User: The target is a polyketide cyclase from an unclassified Mycobacterium.

Target sequence: MVEPVVVEHSRSMSVGVEDAFHGTLMMDVPAVFHRWYGPFPPIRQVLNEPNKWGTVGQTRTLKMAGGGSTLEELTKVDAPHCFAYHVGNIKGPLSLAASGIDGEFEFTPADTGTKTTWRWTVYPRSALTRPAVAMLGKAWHGWARQALDELSERLVH

Starting antibody Fv, with heavy (HC) and light (LC) chains each numbered sequentially: VH: QVQLVQSGGEVKKPGASVKVSCKASGYLSENDVISWVRQAPGQGLEWMGWIIVLNGNTKYAQKVQGRVSMTIDTHTSTANMELRSLRSDDTAVYYCAKGHLILHRGKYYSTADVWGQGTTVTVSS VL: DVVMTQSPLSLPVTLGQPASISCRSSQSLFHGQLGSLLSWFQQRPGQSPRRLIYKVSKRYSGVPDRFSGSGSGTDFTLKISRVEAEDVGVYYCMQSLYLPLTFGGGTKVEIK

Predicted starting complex, target first:
């Protein structure tokens, strides 16, 4: 009923698609998301992550600064092309505005490496909360750039 | 590039059973789904069912329910489909197709990304 | 079961000219989070089906850009902008939103 907010950011990575895919899927999440960006808190912990993360249906819990948390569930794993996940059980201020998020990473070969695209589809709780979700979406682009820059550094080291 | 290689064609009598194998060139991932699709001579494509590699769960089309079994041997990366109590209208080319598993709110979905070469099964007196 | 109806059944085309194939489903194929789960396949004479397009309009790697898909809800179209000799064969649509998975009856493309 309520139209979702879709945002994405792309970045070139200096590694091949296999390394980009696996390095992104298996990233050290707190290390990549260690900084604030506006309303977006650092991710402090990953809890309940299976030993071999990468199978559809697996879940993990992300804990953020400020006490928020989310549950991530893998929904698609098509190595080395893409993986997708659902963000639910949102606790914290975002839970008032959004009921869930679908995330996706896509990896496209490029002349000098890989084009990594990160996309969020954010589901507002209602038409009343959609404007707030849209504003967060505008800020999301800077947060995504910050995260993908950090990830890029970590993929080559 | 994953390839699916199927077993050779077979001629069977009514009432017999046939087992068609489908071997992946690499390993089958837990994120894979193997569908079986058949094509009678001069006809279109008919989905027979699938098996989910992750948990071995199957779903069969109603027309073949009770006569079909689908299995996966993960050690050999081979999917098998057995069709029992064969009838003349089971004469067809049988295809395996590999897709990736998609999960949404407890329901599974699949694509059909890679197809085997087909196995001709002829049922005649 | 979702019925998939293709038209035309036979499509003779002149080399280099466009071709358009229609597919209609008996139920909407739209999923709010997954998109519309409609795929297209090509089967050349004597060969197994080959993937072309998924989610209505997304081309698989290695599929020429002369192939394009469009549509929504229950009405979908596959277009070949300039038919080449290698495009001869039967084209099938498939829905993957509901079980059983169901295919259209096929459209035979041939050079006249």
């Amino acid at each position: 009923m309520v139209e979702p907010v879709v945002v994405e950011h792309s970045r070139s990575m200096s590694v091949g698609v296999e390394d980009a895919f696996h390095g992104t899927l298996m990233m050290d999440v707190p290390a990549v998301f260690h900084r604030w960006y506006g309303p977006f808190p650092p991710i402090r912990q990953v809890l309940n992550e299976p030993n071999k993360w990468g199978t559809v249906g697996q879940t993990r819990t992300l804990k953020m600064a400020g006490g928020g948390s989310t549950l991530e569930e893998l929904t698609k794993v098509d190595a080395p092309h893409c993986f997708a996940y659902h963000v639910g059980n949102i606790k914290g201020p975002l839970s008032l505005a959004a009921s869930g998020i679908d995330g996706e990473f896509e990896f496209t070969p490029a002349d000098t490496g890989t084009k990594t695209t990160w996309r969020w589809t954010v589901y507002p709780r209602s038409a009343l909360t959609r404007p707030a979700v849209a504003m967060l979406g505008k800020a999301w682009h800077g947060w995504a750039r910050q995260a993908l820059d950090e990830l890029s550094e970590r993929l080559v080291h | 590039q994953v390839q699916l290689v199927q077993s050779g064609g077979e001629v069977k009598k009514p009432g017999a059973s046939v087992k068609v194998s489908c071997k992946a060139s690499g390993y089958l991932s837990e994120n894979d789904v193997i569908s079986w699709v058949r094509q009678a001579p001069g006809q279109g494509l008919e989905w027979m069912g699938w098996i989910i590699v992750l948990n071995g769960n199957t779903k069969y089309a109603q027309k073949v329910q009770g006569r079909v079994s689908m299995t996966i041997d993960t050690h050999t990366s081979t999917a098998n489909m057995e069709l029992r109590s064969l009838r003349s209208d089971d004469t067809a080319v049988y295809y395996c197709a590999k897709g990736h598993l998609i999960l949404h709110r407890g329901k599974y979905y699949s694509t059909a990304d890679v197809w085997g070469q087909g196995t001709t099964v002829t049922v005649s007196s | 079961d979702v019925v998939m109806t293709q038209s035309p059944l036979s499509l003779p085309v002149t080399l280099g000219q466009p071709a358009s194939i229609s597919c209609r489903s008996s139920q909407s194929l739209f999923h709010g989070q997954l998109g519309s789960l409609l795929s297209w396949f090509q089967q050349r004479p004597g060969q197994s089906p080959r993937r072309l397009i998924y989610k209505v309009s997304k081309r698989y790697s290695g599929v020429p850009d002369r192939f394009s898909g469009s549509g929504s809800g229950t009405d979908f179209t596959l277009k070949i902008s300039r038919v080449e000799a290698e495009d001869v064969g039967v084209y099938y649509c498939m829905q993957s939103l509901y079980l059983p998975l169901t295919f259209g009856g096929g459209t035979k493309v041939e050079i006249k």

Model: The structures and binding effects here, however believable, are computed rather than measured.

User: The first trial is HC Asn31→Leu, in CDR-H1. The asparagine hydrogen-bonds to the backbone of target Gly54 and Val56 and rests against Thr55, Val56 and Val77. What happens?

Model: This is expected to hurt badly, so the starting design stays. No reliable binding pose emerges. Leucine is similar in size but cannot hydrogen-bond through its side chain, which probably costs the antibody an anchor.

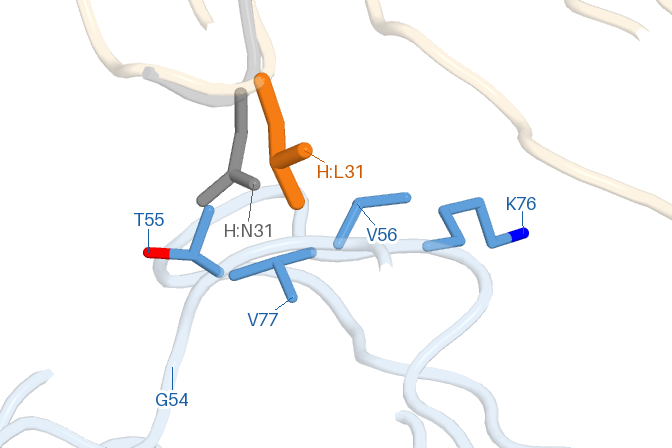
HC Asn31→Leu (old side chain gray, new orange) is overlaid on the earlier pose, with target Gly54, Thr55, Val56 and Val77 in blue. Dashes in these pictures mark polar contacts in a single prediction; some don't hold up in repeat predictions, and the text doesn't count them.

User: What about HC His100→Phe + LC Gly32→Ile? The CDR-H3 histidine lies against target Lys76 and Asp78, while the CDR-L1 glycine has no consistent contact.

Model: The pair is expected to help and becomes the best design so far. Phe100 keeps both contacts, and Ile32 reaches target Met1 and Pro4. The added nonpolar contact may contribute, but neither mutation can be credited alone.

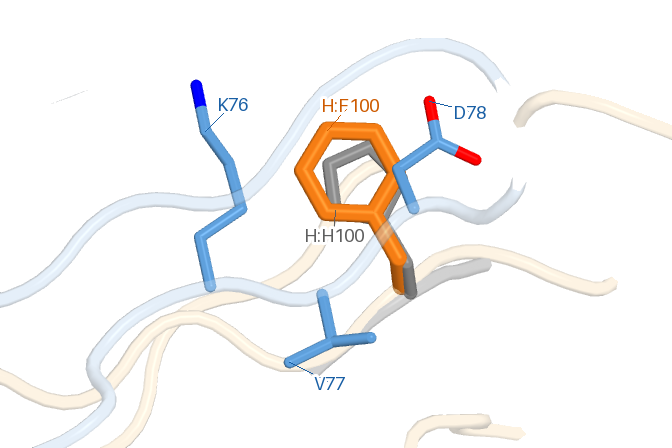
HC His100→Phe is shown beside target Lys76, Val77 and Asp78.

User: Next is HC Leu54→Gln, in CDR-H2, where leucine touches target Thr55.

Model: Glutamine is expected to help, and it is carried forward. It still touches Thr55 and adds a hydrogen bond to the target's Val56 backbone, although HC Glu30 stops packing against Thr55. A neutral amide seems well suited to this loop's polar backbone.

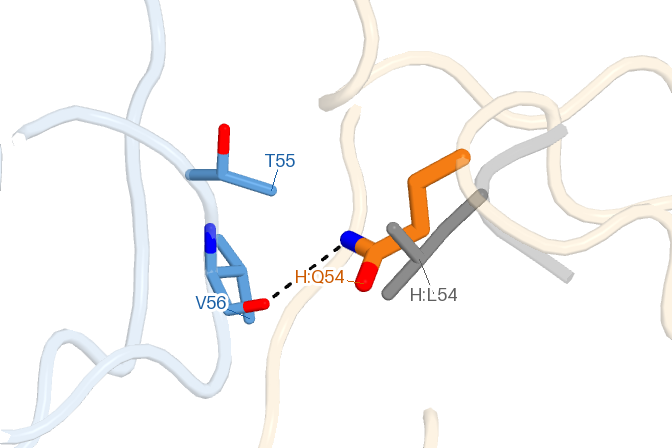
HC Leu54→Gln appears with target Thr55 and Val56.

User: How does HC Asn31→Ser fare, replacing the residue bonded to the backbone of target Gly54 and Val56?

Model: It is expected to hurt severely and is dropped. The model cannot place the antibody with confidence. Serine is polar, but its short hydroxyl side chain probably cannot reproduce the amide's bonds.

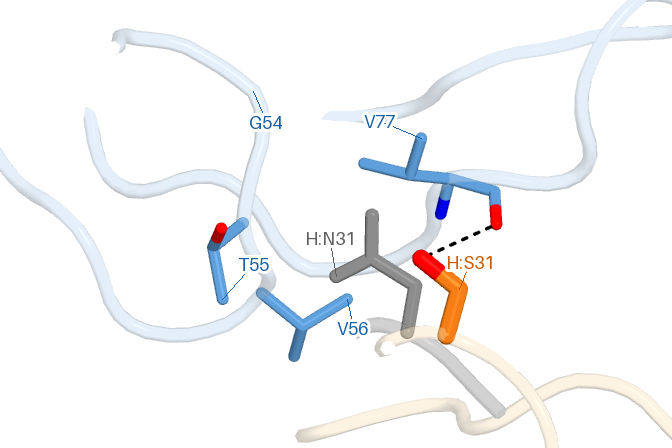
HC Asn31→Ser is drawn near target Gly54, Thr55, Val56 and Val77.

User: And HC Asn31→Met + HC Ile102→Ser? Asn31 bonds to the target's Gly54–Val56 loop, and Ile102, in CDR-H3, leans on target Lys76.

Model: Together they are expected to hurt greatly, and neither is kept. There is no dependable pose. Losing Asn31 could be enough, judging by the earlier replacements, so this says little about Ser102.

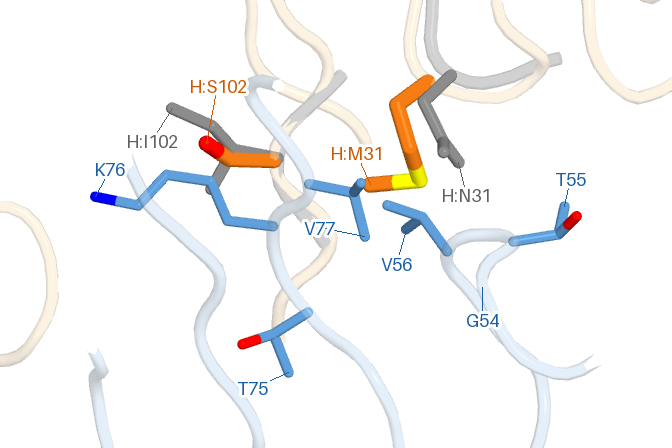
HC Asn31→Met + HC Ile102→Ser is overlaid on the earlier pose near target Gly54, Val56 and Lys76.

User: Consider HC Leu103→Tyr. This CDR-H3 leucine sits against target Val56 and Glu73, and its backbone hydrogen-bonds to that of Thr75.

Model: The swap is expected to hurt a great deal, so leucine stays. The binding pose becomes uncertain. The larger ring may not fit while the two backbones remain paired.

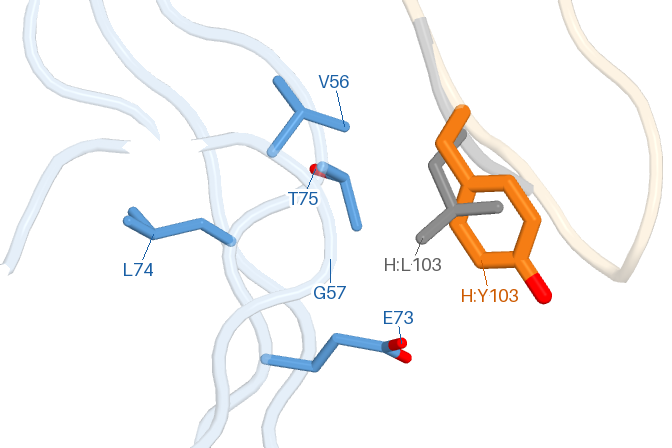
HC Leu103→Tyr is shown with target Val56, Glu73 and Thr75.

User: What does HC Leu101→Tyr do? That leucine, also in CDR-H3, contacts target Val56.

Model: Tyrosine here is expected to hurt sharply and is set aside. No trustworthy pose is found. Leucine against valine is a compact hydrophobic pairing, which a bulky aromatic group plausibly disrupts.

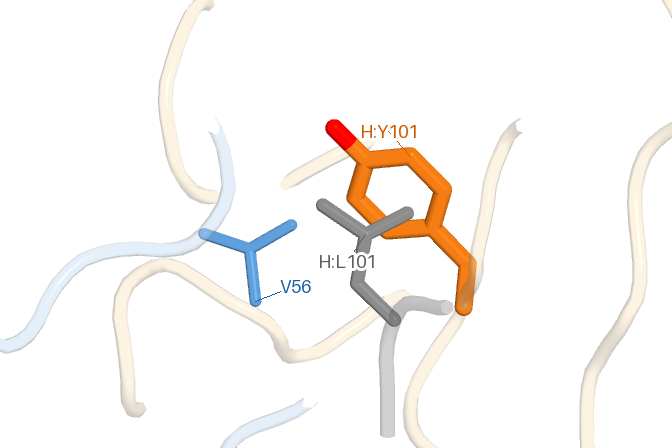
HC Leu101→Tyr is superimposed on the earlier pose beside target Val56.

User: Now take HC Phe100→Leu, where the ring lies against target Lys76 and Asp78.

Model: This one is expected to help, giving a new best design so far. Leu100 touches only Asp78, and LC Lys55 returns to the vicinity of the like-charged target Lys76. Those contacts do not explain the gain, though a smaller nonpolar side chain may simply fit more easily.

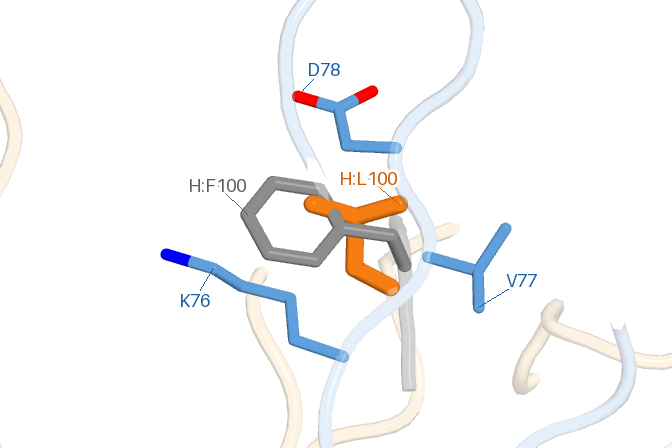
HC Phe100→Leu appears beside target Lys76, Val77 and Asp78.

User: What about LC Ser96→Ala, in CDR-L3? The serine has no regular contact with the target.

Model: It is expected to make little difference, and the best design so far keeps serine. Alanine makes no lasting contact either, which probably explains the result. LC Lys55 moves away from target Lys76 without evident benefit.

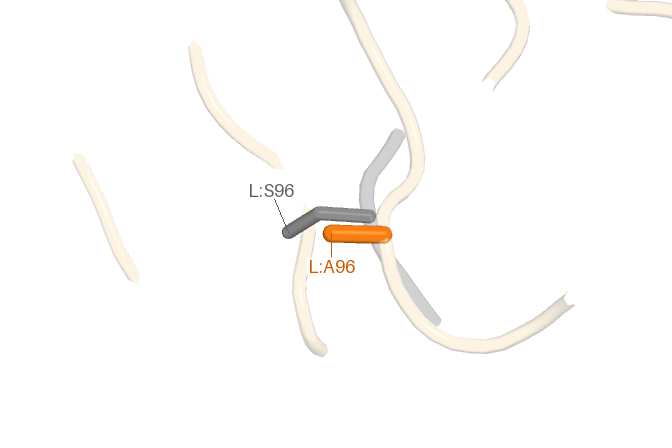
LC Ser96→Ala is shown with no target residue close enough to draw.

User: How about HC Gln54→Arg? The glutamine touches target Thr55 and hydrogen-bonds to the Val56 backbone.

Model: Arginine is expected to hurt heavily, so Gln54 remains. Both interactions persist, leaving the loss unexplained by contacts. Extra length or positive charge may be responsible, and the hydrogen bond alone is apparently not enough.

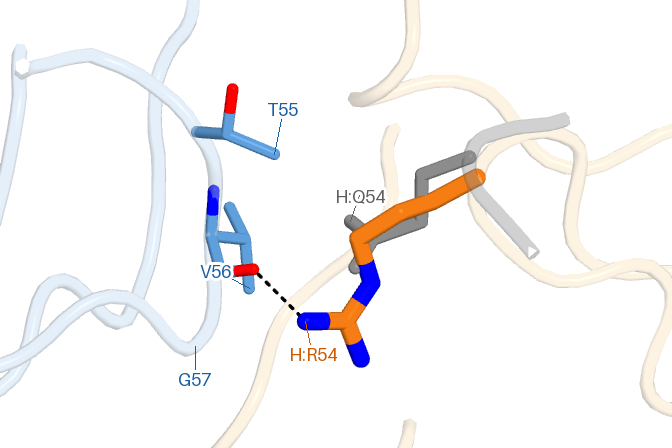
HC Gln54→Arg is drawn with target Thr55, Val56 and Gly57.

User: Next comes LC Gln33→Gly, in CDR-L1. In the best design so far, this glutamine hydrogen-bonds to target Asp102.

Model: Removing the side chain is expected to help, and the mutation is adopted. Gly33 only grazes target Asp102 and Tyr123, so its own contacts do not account for the improvement. Glycine might relax the loop or make room for neighboring residues.

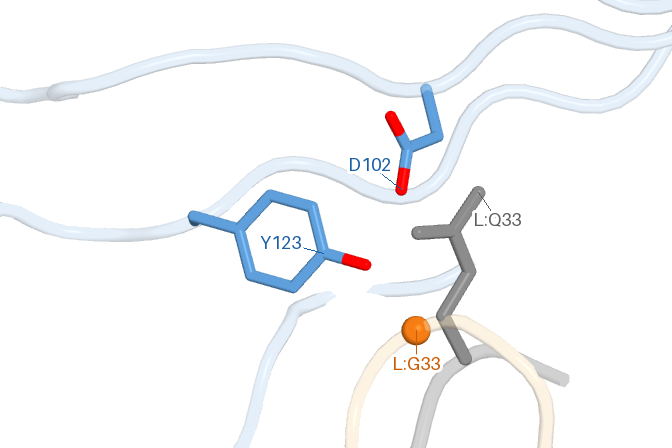
LC Gln33→Gly appears near target Asp102 and Tyr123.

User: What happens with HC Leu100→Glu, where leucine rests on target Asp78?

Model: That is expected to hurt substantially, and leucine is retained. Glu100 touches target Lys76 and Asp78, putting its negative charge close to the aspartate's. Repulsion likely outweighs any attraction to the lysine.

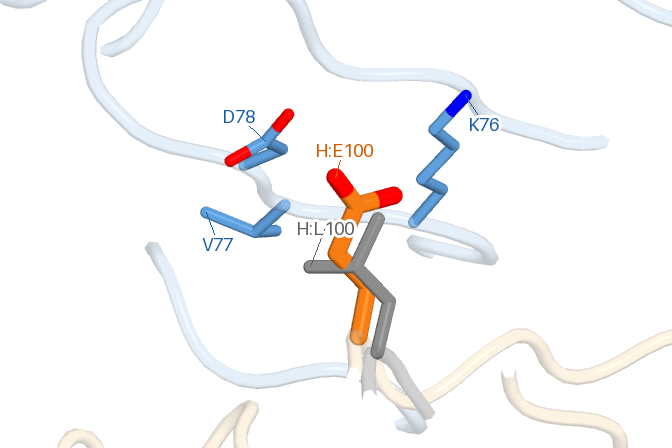
HC Leu100→Glu is shown among target Lys76, Val77 and Asp78.

User: And HC Glu30→Ser? This CDR-H1 glutamate hydrogen-bonds to target Thr55.

Model: The expected effect is about neutral, so Glu30 stays. Serine also bonds to Thr55, suggesting that neither glutamate's length nor its charge is essential.

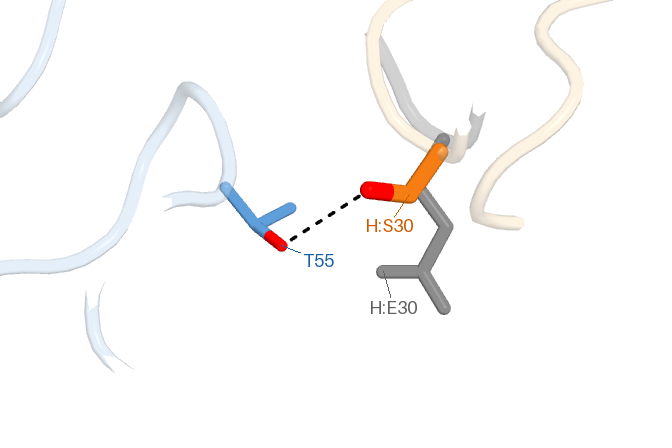
HC Glu30→Ser is drawn beside target Thr55.

User: Consider HC Leu101→Trp + LC Gly33→Lys. The leucine contacts target Val56, and the glycine just brushes target Asp102 and Tyr123.

Model: The combination is expected to hurt badly and is discarded. It yields no credible pose. Crowding by tryptophan would match the tyrosine result at HC 101, but the lysine could also contribute.

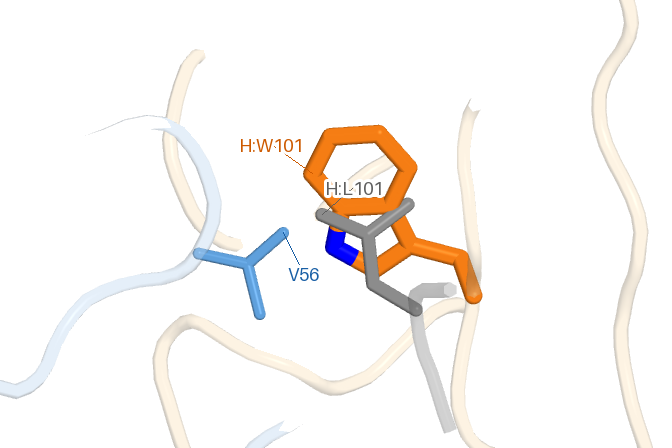
HC Leu101→Trp is overlaid on the earlier pose next to target Val56.

User: What about HC Asn31→Phe? The asparagine still bonds to the backbone of target Gly54 and Val56, and touches Val56 and Val77.

Model: Phenylalanine is expected to hurt severely, leaving the best design so far unchanged. The antibody again lacks a well-defined pose. As with the other replacements here, the likely cause is losing an amide that fits the target backbone.

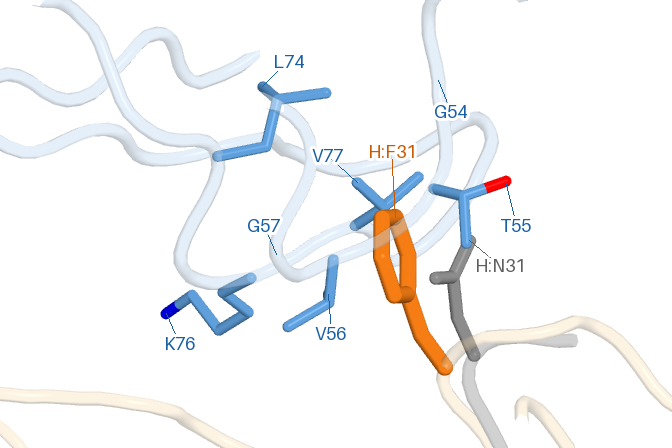
HC Asn31→Phe is superimposed on the earlier pose near target Gly54, Thr55, Val56 and Val77.

User: Which design is best overall, and what does this target want from a binder?

Model: The best carries HC Leu54→Gln + HC His100→Leu + LC Gly32→Ile + LC Gln33→Gly. It is predicted to bind far better than the start, with a confidently modelled interface.

Its sequence is: VH: QVQLVQSGGEVKKPGASVKVSCKASGYLSENDVISWVRQAPGQGLEWMGWIIVQNGNTKYAQKVQGRVSMTIDTHTSTANMELRSLRSDDTAVYYCAKGLLILHRGKYYSTADVWGQGTTVTVSS VL: DVVMTQSPLSLPVTLGQPASISCRSSQSLFHIGLGSLLSWFQQRPGQSPRRLIYKVSKRYSGVPDRFSGSGSGTDFTLKISRVEAEDVGVYYCMQSLYLPLTFGGGTKVEIK

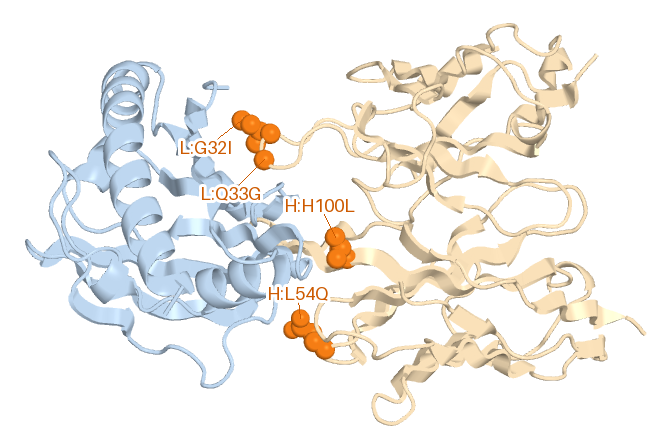
The whole final complex shows the target in pale blue, the binder in pale orange and side chains that differ from the start as orange spheres.

The predictions favor neutral amides facing the target's Gly54–Val56 loop: asparagine at HC 31 and glutamine at HC 54, both bonding to backbone. HC 30 can bond to target Thr55 through either glutamate or serine.

In CDR-H3, they favor leucine at HC 100 against target Asp78, at HC 101 against Val56, and at HC 103, whose backbone pairs with Thr75. HC Ile102 rests on target Lys76 and HC His104 hydrogen-bonds to target Asp102, though neither is tested alone. In CDR-L1, glycine is preferred at LC 33, and isoleucine at LC 32 reaches target Met1, although its separate contribution is unknown.

The predictions argue against replacing HC Asn31, placing large aromatic side chains at HC 101 or 103, using arginine at HC 54, or bringing a negative charge to HC 100 beside target Asp78.